# Designing an antibody against a Tctex-type dynein light chain

The target is a Tctex-type dynein light chain from Pythiaceae: MPHNTKDFDFPLLKSDVTQIVQETVLSTLEGNAYDHKKVNDWTTTVAASCVDDLQKLSMNFKYIVTCFVRQRKGAGLELHSSSYWDEKTDGACIVSWENPTMSVVVSVYGIAITSSS

The starting antibody Fv, numbered sequentially along each chain, is: VH: EVKLDETGGGLVQPGRPMKLSCVASGFEFRMAKMNWVRQSPEKGLEWVAQIKTKARRSETYYSDSVKGRFTISRDDSKSSVYLQMNNLRAEDMGIYYCTSETAHIEYWGQGTLVTVSA VL: DVVMTQTPLSLPVSLGDQASISCRSSQSVLSGGVNNLLHWYLQKPGQSPKLLIYKASNRFSGVPDRFSGSGSGTDFTLKISRVEAEDLGVYFCSQSVKVPLTFGGGTKLEIK

Structure prediction before any mutation:
């Protein structure tokens, strides 16, 4: 079947991806204070739920989701990524969220699925 | 300040239609799922319908008691949600609340009364 | 459907008393192993319901700390440490783990 090339353009999904991630972070973490005993479960839940929801949004991409949660103690954090991919079709979406006790960064990478290379 | 303002309720004869509207302000409407919940003395609080966000393709869900008769819709450009109610029955009487839900129902309107009288 | 059962149906109190309201669900409301999607609402006379407690134990903005929620899975409790006149009304529990969203039958907190 022919594919519309816009259906394989991850940057066009950025608004919807951001919204899905924001919804997932809020539903999982709203009202929670940083808790070192629970943070592993929270990050696992956020990342897994995002992947599940993103594939429902579009099956045309492979997704990588990372979720960082850190306690708000004033320490600096610098996150970098580098990718070798197709800049026309692949992309990333970075979403930040915070409450009084923790800071969260979720990174989504979408890589267009092609039938050949 | 969050506000949800329902309109459109009133007296209607059985079998007739009615459309409820809800205008929202004070929050990011496009980020919220919207529900209609009704309240009657006989059944208490009863969820009626839900519409999801555009990122979730505005999917709709209905209670079994209204499925096929009611249609929920939204217009994000007007920060509005609607409930088209067809073929109204006596058991549909009550106060209808528009509610906003991001992770749980957070805000309720003041309600609009729907009376179905023979 | 997840059936929500509240007890008692009516709870007469004197001002200053401690009050305790129970909510039991027919199925676990624990979502993803991490969050109990059980919420408490107060409906004062002539008003719409308002959120008090979300995710079993989190007070909503502006809710006094005399309100506390506890429980897990299927059994939940709302406590009011010292009842004030503004606390009178009907309390509802609700689950948001599954559609249809369902509510308890309500507990009327009233003066003896």
């Amino acid at each position: 079947m022919p594919h519309n090339t816009k259906d394989f353009d991850f940057p066009l999904l950025k608004s919807d991806v951001t919204q899905i991630v924001q919804e997932t972070v809020l539903s999982t973490l709203e009202g929670n204070a940083y808790d070192h005993k629970k943070v592993n479960d929270w990050t696992t839940t956020v990342a897994a739920s995002c992947v599940d929801d993103l594939q429902k949004l579009s099956m045309n991409f492979k997704y990588i989701v990372t979720c960082f949660v850190r306690q708000r103690k004033g320490a600096g954090l610098e996150l970098h990524s580098s990718s070798y991919w197709d800049e026309k079709t692949d992309g990333a979406c970075i979403v930040s969220w915070e409450n009084p006790t923790m800071s969260v960064v979720v990174s989504v990478y979408g890589i267009a699925i092609t039938s050949s290379s | 300040e969050v506000k949800l303002d329902e309109t459109g309720g009133g007296l209607v004869q059985p079998g007739r239609p009615m459309k409820l509207s809800c205008v929202a302000s004070g929050f990011e409407f496009r980020m919220a799922k919207m529900n209609w919940v009704r309240q009657s003395p006989e059944k208490g609080l009863e969820w009626v319908a839900q519409i999801k966000t555009k990122a979730r393709r505005s999917e709709t869900y209905y209670s079994d008691s209204v499925k096929g008769r009611f249609t929920i819709s939204r217009d994000d450009s007007k920060s509005s949600v609607y409930l088209q109610m067809n073929n109204l029955r006596a058991e549909d009487m009550g106060i209808y609340y528009c509610t906003s839900e991001t992770a749980h129902i957070e805000y309720w309107g003041q309600g609009t009364l729907v009376t179905v009288s023979a | 459907d997840v059936v929500m059962t509240q007890t008692p149906l009516s709870l007469p109190v004197s001002l200053g008393d401690q009050a305790s309201i129970s909510c039991r669900s027919s199925q676990s409301v624990l979502s993803g192993g991490v969050n109990n999607l059980l919420h408490w609402y107060l409906q004062k006379p002539g008003q719409s319901p308002k959120l008090l407690i979300y995710k079993a134990s989190n007070r909503f903005s502006g809710v006094p700390d005399r309100f506390s929620g506890s429980g897990s899975g299927t059994d939940f409790t709302l406590k009011i440490s010292r009842v004030e006149a503004e606390d009178l009304g009907v309390y509802f529990c609700s689950q948001s783990v599954k559609v249809p969203l369902t509510f308890g039958g309500g507990t009327k907190l009233e003066i003896k």

All structures and binding outcomes here come from computation, not measurement.

## CDR-H2 and CDR-L1

Heavy-chain Thr53 hydrogen-bonds to the target's Gln19 and Glu23. Would you agree that changing Thr53 to His improves on the parent sequence?

Disagree; predicted binding is far worse. The mutant has no reliable pose, perhaps because a bulky ring cannot reproduce the short reach of threonine's hydroxyl.

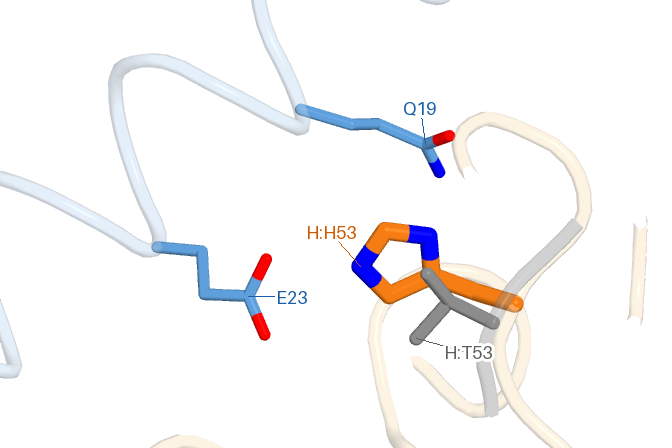
Heavy-chain Thr53 to His near the target's Gln19 and Glu23, with the old side chain gray, the new one orange and target residues blue. Dashes in these pictures mark polar contacts in a single prediction; a bond that most other predictions lack is treated as absent in the text.

Heavy-chain Arg57 hydrogen-bonds to the backbone of the target's Leu57. Briefly, how does Arg57 to Tyr affect binding?

It greatly impairs predicted binding, and the placement of the antibody becomes uncertain. A rigid, neutral ring may be a poor substitute for a flexible, charged donor.

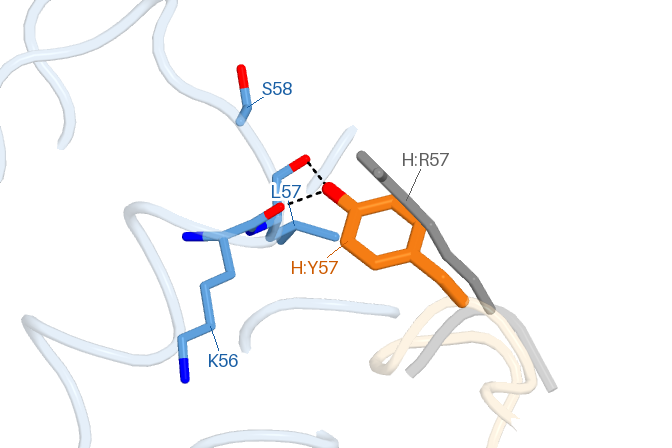
Heavy-chain Arg57 to Tyr, with the target's Lys56, Leu57 and Ser58.

Light-chain Asn35 hydrogen-bonds to the backbone of the target's Thr28. Can I order Asn35 to Gly without worrying about losing binding?

No, binding is expected to drop sharply. No dependable pose emerges. Glycine removes the side-chain amide and may also loosen CDR-L1.

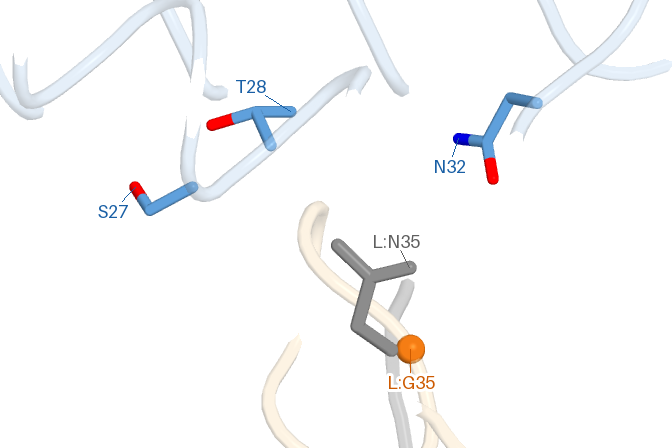
Light-chain Asn35 to Gly, laid onto the parent's pose, with the target's Ser27, Thr28 and Asn32.

## CDR-H2 and the target's acidic residues

Heavy-chain Arg56 rests against the target's Ile20 and Asp53 and forms salt bridges with Glu23 and Asp53. A basic question: what does Arg56 to Ser do to affinity?

It greatly reduces predicted affinity and leaves the pose unresolved. Serine is uncharged and probably too short to reach these partners.

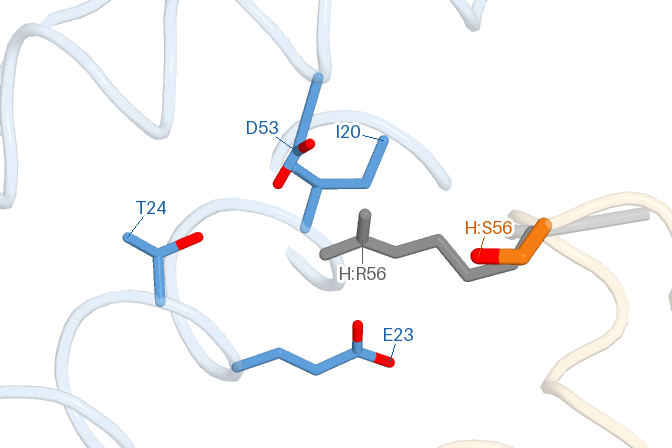
Heavy-chain Arg56 to Ser, laid onto the parent's pose, with the target's Ile20, Glu23, Thr24 and Asp53.

Suppose heavy-chain Arg56, with those same salt bridges, is changed to Glu. Is it fair to call this mutant a better binder?

No; it is computed to bind far worse, again without a trustworthy pose. Glutamate would bring negative charge to an already acidic patch, so repulsion is likely.

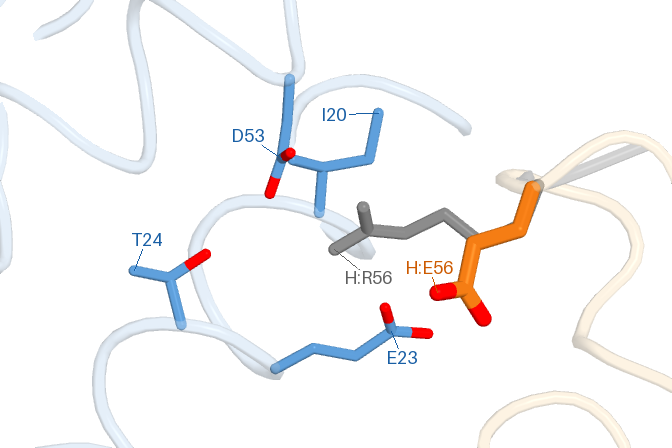
Heavy-chain Arg56 to Glu, laid onto the parent's pose, with the target's Ile20, Glu23, Thr24 and Asp53.

Heavy-chain Lys54 has no lasting contact with the target. In short, what does Lys54 to Arg mean for binding?

It improves predicted binding, and this mutant becomes the parent sequence. Arg54 forms a salt bridge with the target's Asp16, although heavy-chain Thr53 loses its hydrogen bond to Gln19. Arginine's longer reach and broad charged tip may let it meet an acid that lysine misses.

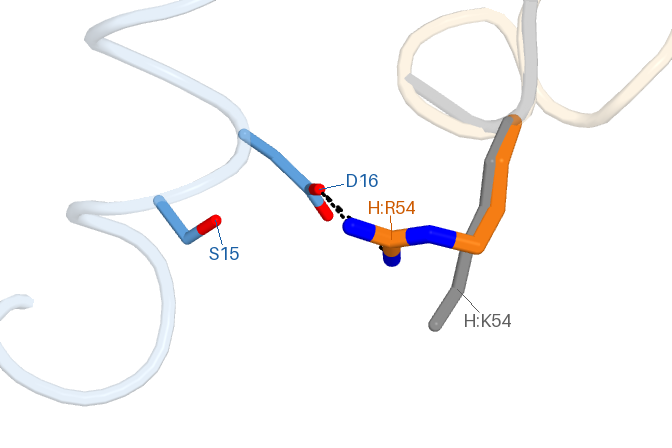
Heavy-chain Lys54 to Arg, with the target's Ser15 and Asp16.

## CDR-H3

Heavy-chain Ala103 sits against the target's Ser27. Could I order Ala103 to Ser and expect to keep binding?

Yes, predicted binding improves, and the change joins Arg54 in the parent sequence. Ser103 still touches Ser27, while heavy-chain Thr53 gains packing on the target's Glu23 and light-chain Val34 on its Thr45. The hydroxyl shows no new hydrogen bond to the target, so the local contacts do not explain the gain.

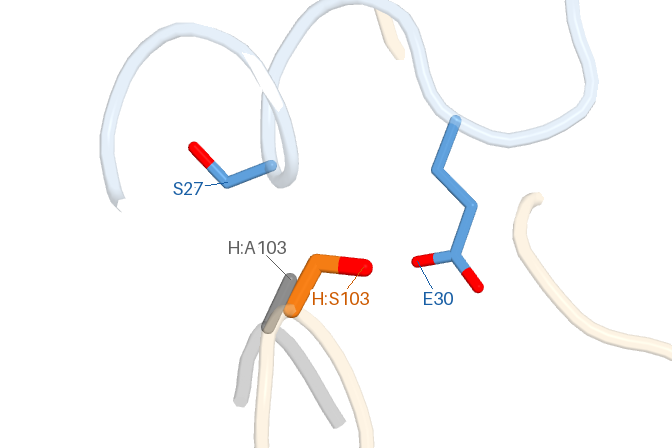
Heavy-chain Ala103 to Ser, with the target's Ser27 and Glu30.

Heavy-chain Glu106 lies close to the target's Glu30, which has the same charge. What happens to affinity with Glu106 to Lys?

Predicted affinity rises, and Lys106 is carried forward too. It forms a salt bridge with Glu30, while heavy-chain Thr102 hydrogen-bonds to that same residue and regains its packing on the target's Leu26. Turning repulsion into attraction probably helps CDR-H3 settle against the target.

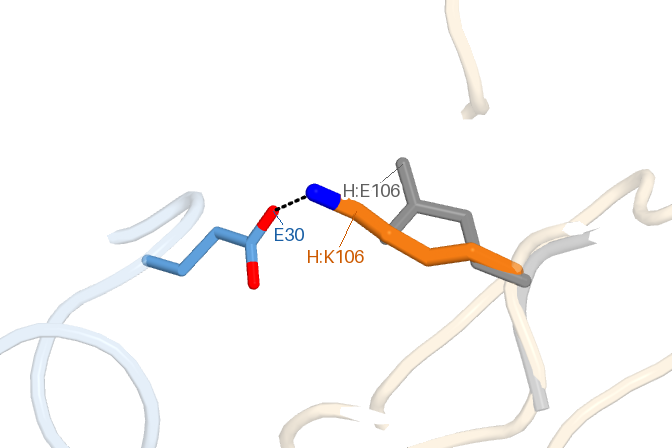
Heavy-chain Glu106 to Lys, with the target's Glu30.

## CDR-H2 around the target's Ile20

Heavy-chain Ala55 nestles against the target's Asp16 and Gln19. Someone claims that Ala55 to Met beats the parent sequence. Agree or disagree?

Disagree; modelled binding is far worse. No convincing pose is found, which suggests that there is little room for a long side chain against this helix.

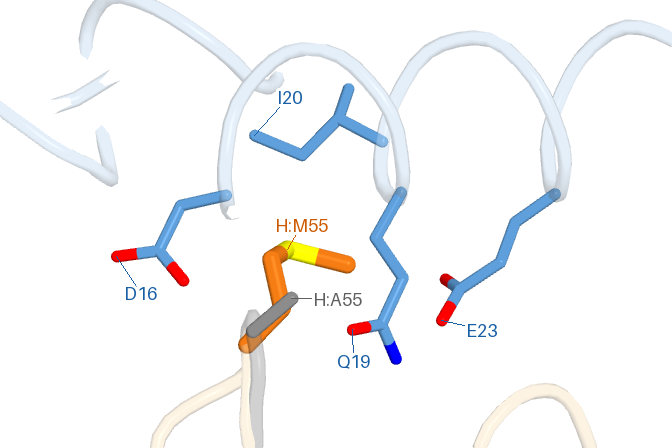
Heavy-chain Ala55 to Met, with the target's Asp16, Gln19, Ile20 and Glu23.

Heavy-chain Arg56 now packs against the target's Ile20 and Glu23 and keeps its salt bridges to Glu23 and Asp53. Briefly, how does Arg56 to Leu fare?

Predicted binding is severely impaired. Leu56 touches Ile20 and Asp53, and heavy-chain Ala55 gains contact with Ile20, but this position's salt bridges are gone. Heavy-chain Arg57 also loses the salt bridge it has by now formed with the target's Asp16, and heavy-chain Thr102 lets go of Leu26 and Glu30. Taken with the Ser and Glu mutants, this suggests that position 56 needs positive charge as well as packing.

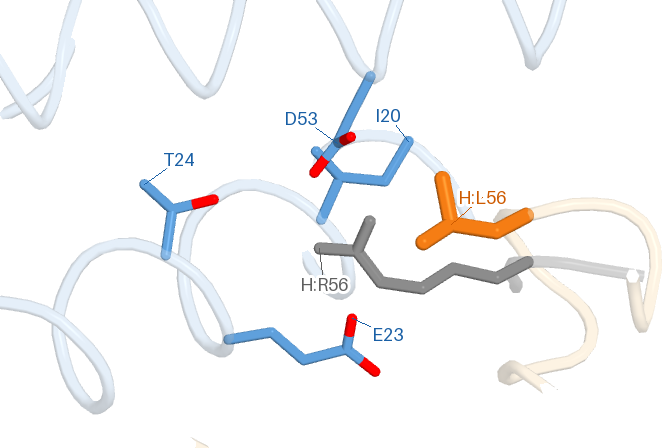
Heavy-chain Arg56 to Leu, with the target's Ile20, Glu23, Thr24 and Asp53.

Heavy-chain Ala55 still lies against the target's Asp16 and Gln19. Is Ala55 to Phe safe to order if I want to keep binding?

No, a steep drop is predicted. As with methionine, the pose is uncertain. Both results fit a tight, largely polar site that excludes big hydrophobic groups.

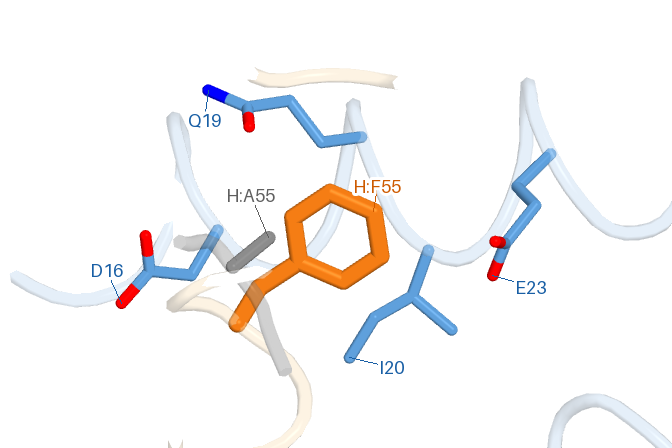
Heavy-chain Ala55 to Phe, with the target's Asp16, Gln19, Ile20 and Glu23.

## The target's loop from Glu30 to Asn32

Light-chain Asn58 touches the target's Gly31. Forgive a simple question, but what does Asn58 to Lys do to affinity?

It leaves predicted affinity about the same, so the parent sequence keeps Asn58. Lys58 retains the packing and adds hydrogen bonds to the Gly31 backbone and to Asn32. Such bonds may only just repay the cost of displacing water and restraining a flexible side chain.

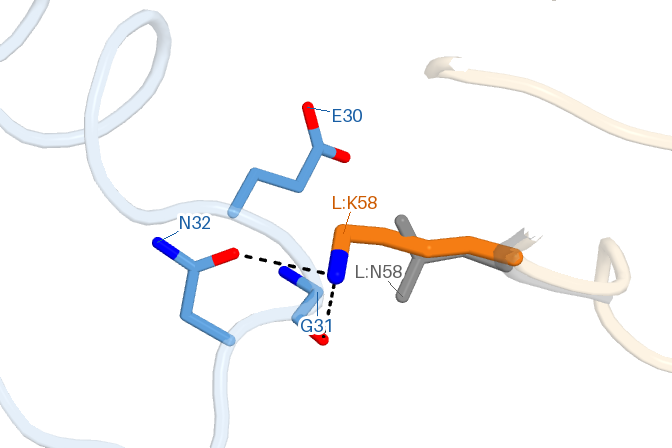
Light-chain Asn58 to Lys, with the target's Glu30, Gly31 and Asn32.

Heavy-chain Lys106 is paired with the target's Glu30. Would you agree that Lys106 to Leu makes a better binder?

Disagree; it is predicted to bind far worse. Leu106 makes no stable target contact. Elsewhere in the heavy chain, His104 gains packing and a hydrogen bond at the target's Ser27, and Arg56 gains packing on Asp53. However, Thr53 loses its packing on Glu23, Arg57 its salt bridge to Asp16, and Thr102 its packing on Leu26. Lysine's benefit therefore seems to include real attraction to Glu30, beyond removing the original repulsion.

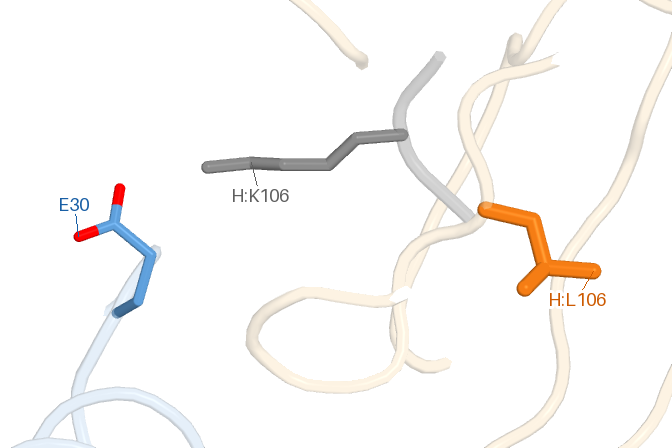
Heavy-chain Lys106 to Leu, with the target's Glu30.

## Heavy-chain position 57

Heavy-chain Arg57 forms a salt bridge with the target's Asp16 in the current parent sequence. In brief, what does Arg57 to His do to binding?

It impairs predicted binding, so Arg57 stays. His57 only grazes the target's Lys56 and Leu57. Shorter and mostly neutral, histidine probably shares tyrosine's inability to supply a far-reaching charged donor.

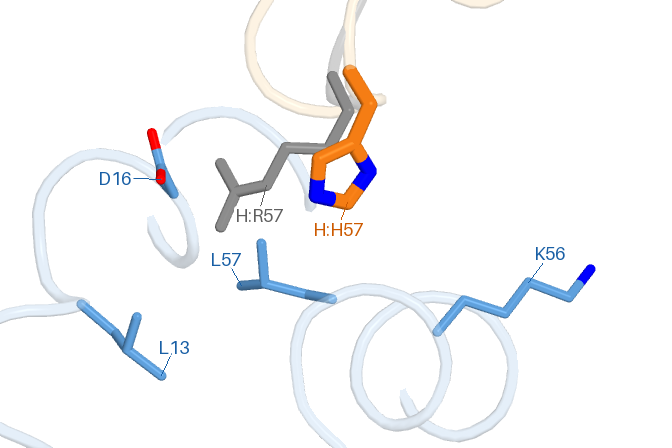
Heavy-chain Arg57 to His, with the target's Leu13, Asp16, Lys56 and Leu57.

## What this target wants from a binder

The best design combines heavy-chain Lys54 to Arg, Ala103 to Ser and Glu106 to Lys. It has a confidently modelled interface and is predicted to bind far better than the start.

Its sequence is: VH: EVKLDETGGGLVQPGRPMKLSCVASGFEFRMAKMNWVRQSPEKGLEWVAQIKTRARRSETYYSDSVKGRFTISRDDSKSSVYLQMNNLRAEDMGIYYCTSETSHIKYWGQGTLVTVSA VL: DVVMTQTPLSLPVSLGDQASISCRSSQSVLSGGVNNLLHWYLQKPGQSPKLLIYKASNRFSGVPDRFSGSGSGTDFTLKISRVEAEDLGVYFCSQSVKVPLTFGGGTKLEIK

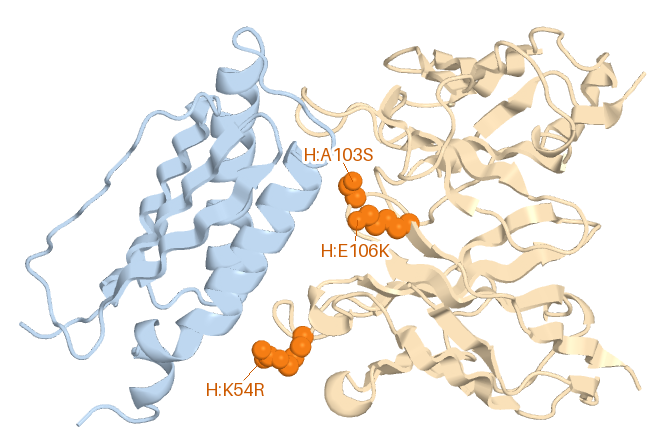
The final complex, with the target pale blue, the binder pale orange and side chains that differ from the start as orange spheres.

Above all, the predictions favor long, positively charged side chains facing the target's acids. On the heavy chain, Arg56 pairs with Glu23 and Asp53, Arg57 with Asp16, and Lys106 with Glu30. Arg54 is also favored, although its salt bridge to Asp16 does not persist in the final model.

Close to the target's helix, the predictions favor small heavy-chain residues: Thr53 at Glu23, Ala55 at Asp16 and Gln19, and Ser103 at Ser27. On the light chain, they favor keeping Asn35 for its hydrogen bond to the target's Thr28 backbone, while position 58 accepts Asn or Lys. Heavy-chain Arg30, Met31 and Thr102 and light-chain Val34, Tyr54 and Lys55 also contact the target, but their preferences are untested.

The predictions argue against bulk at heavy-chain 53 and 55, rings at 57, acidic or neutral residues at 56 and 106, and glycine at light-chain 35.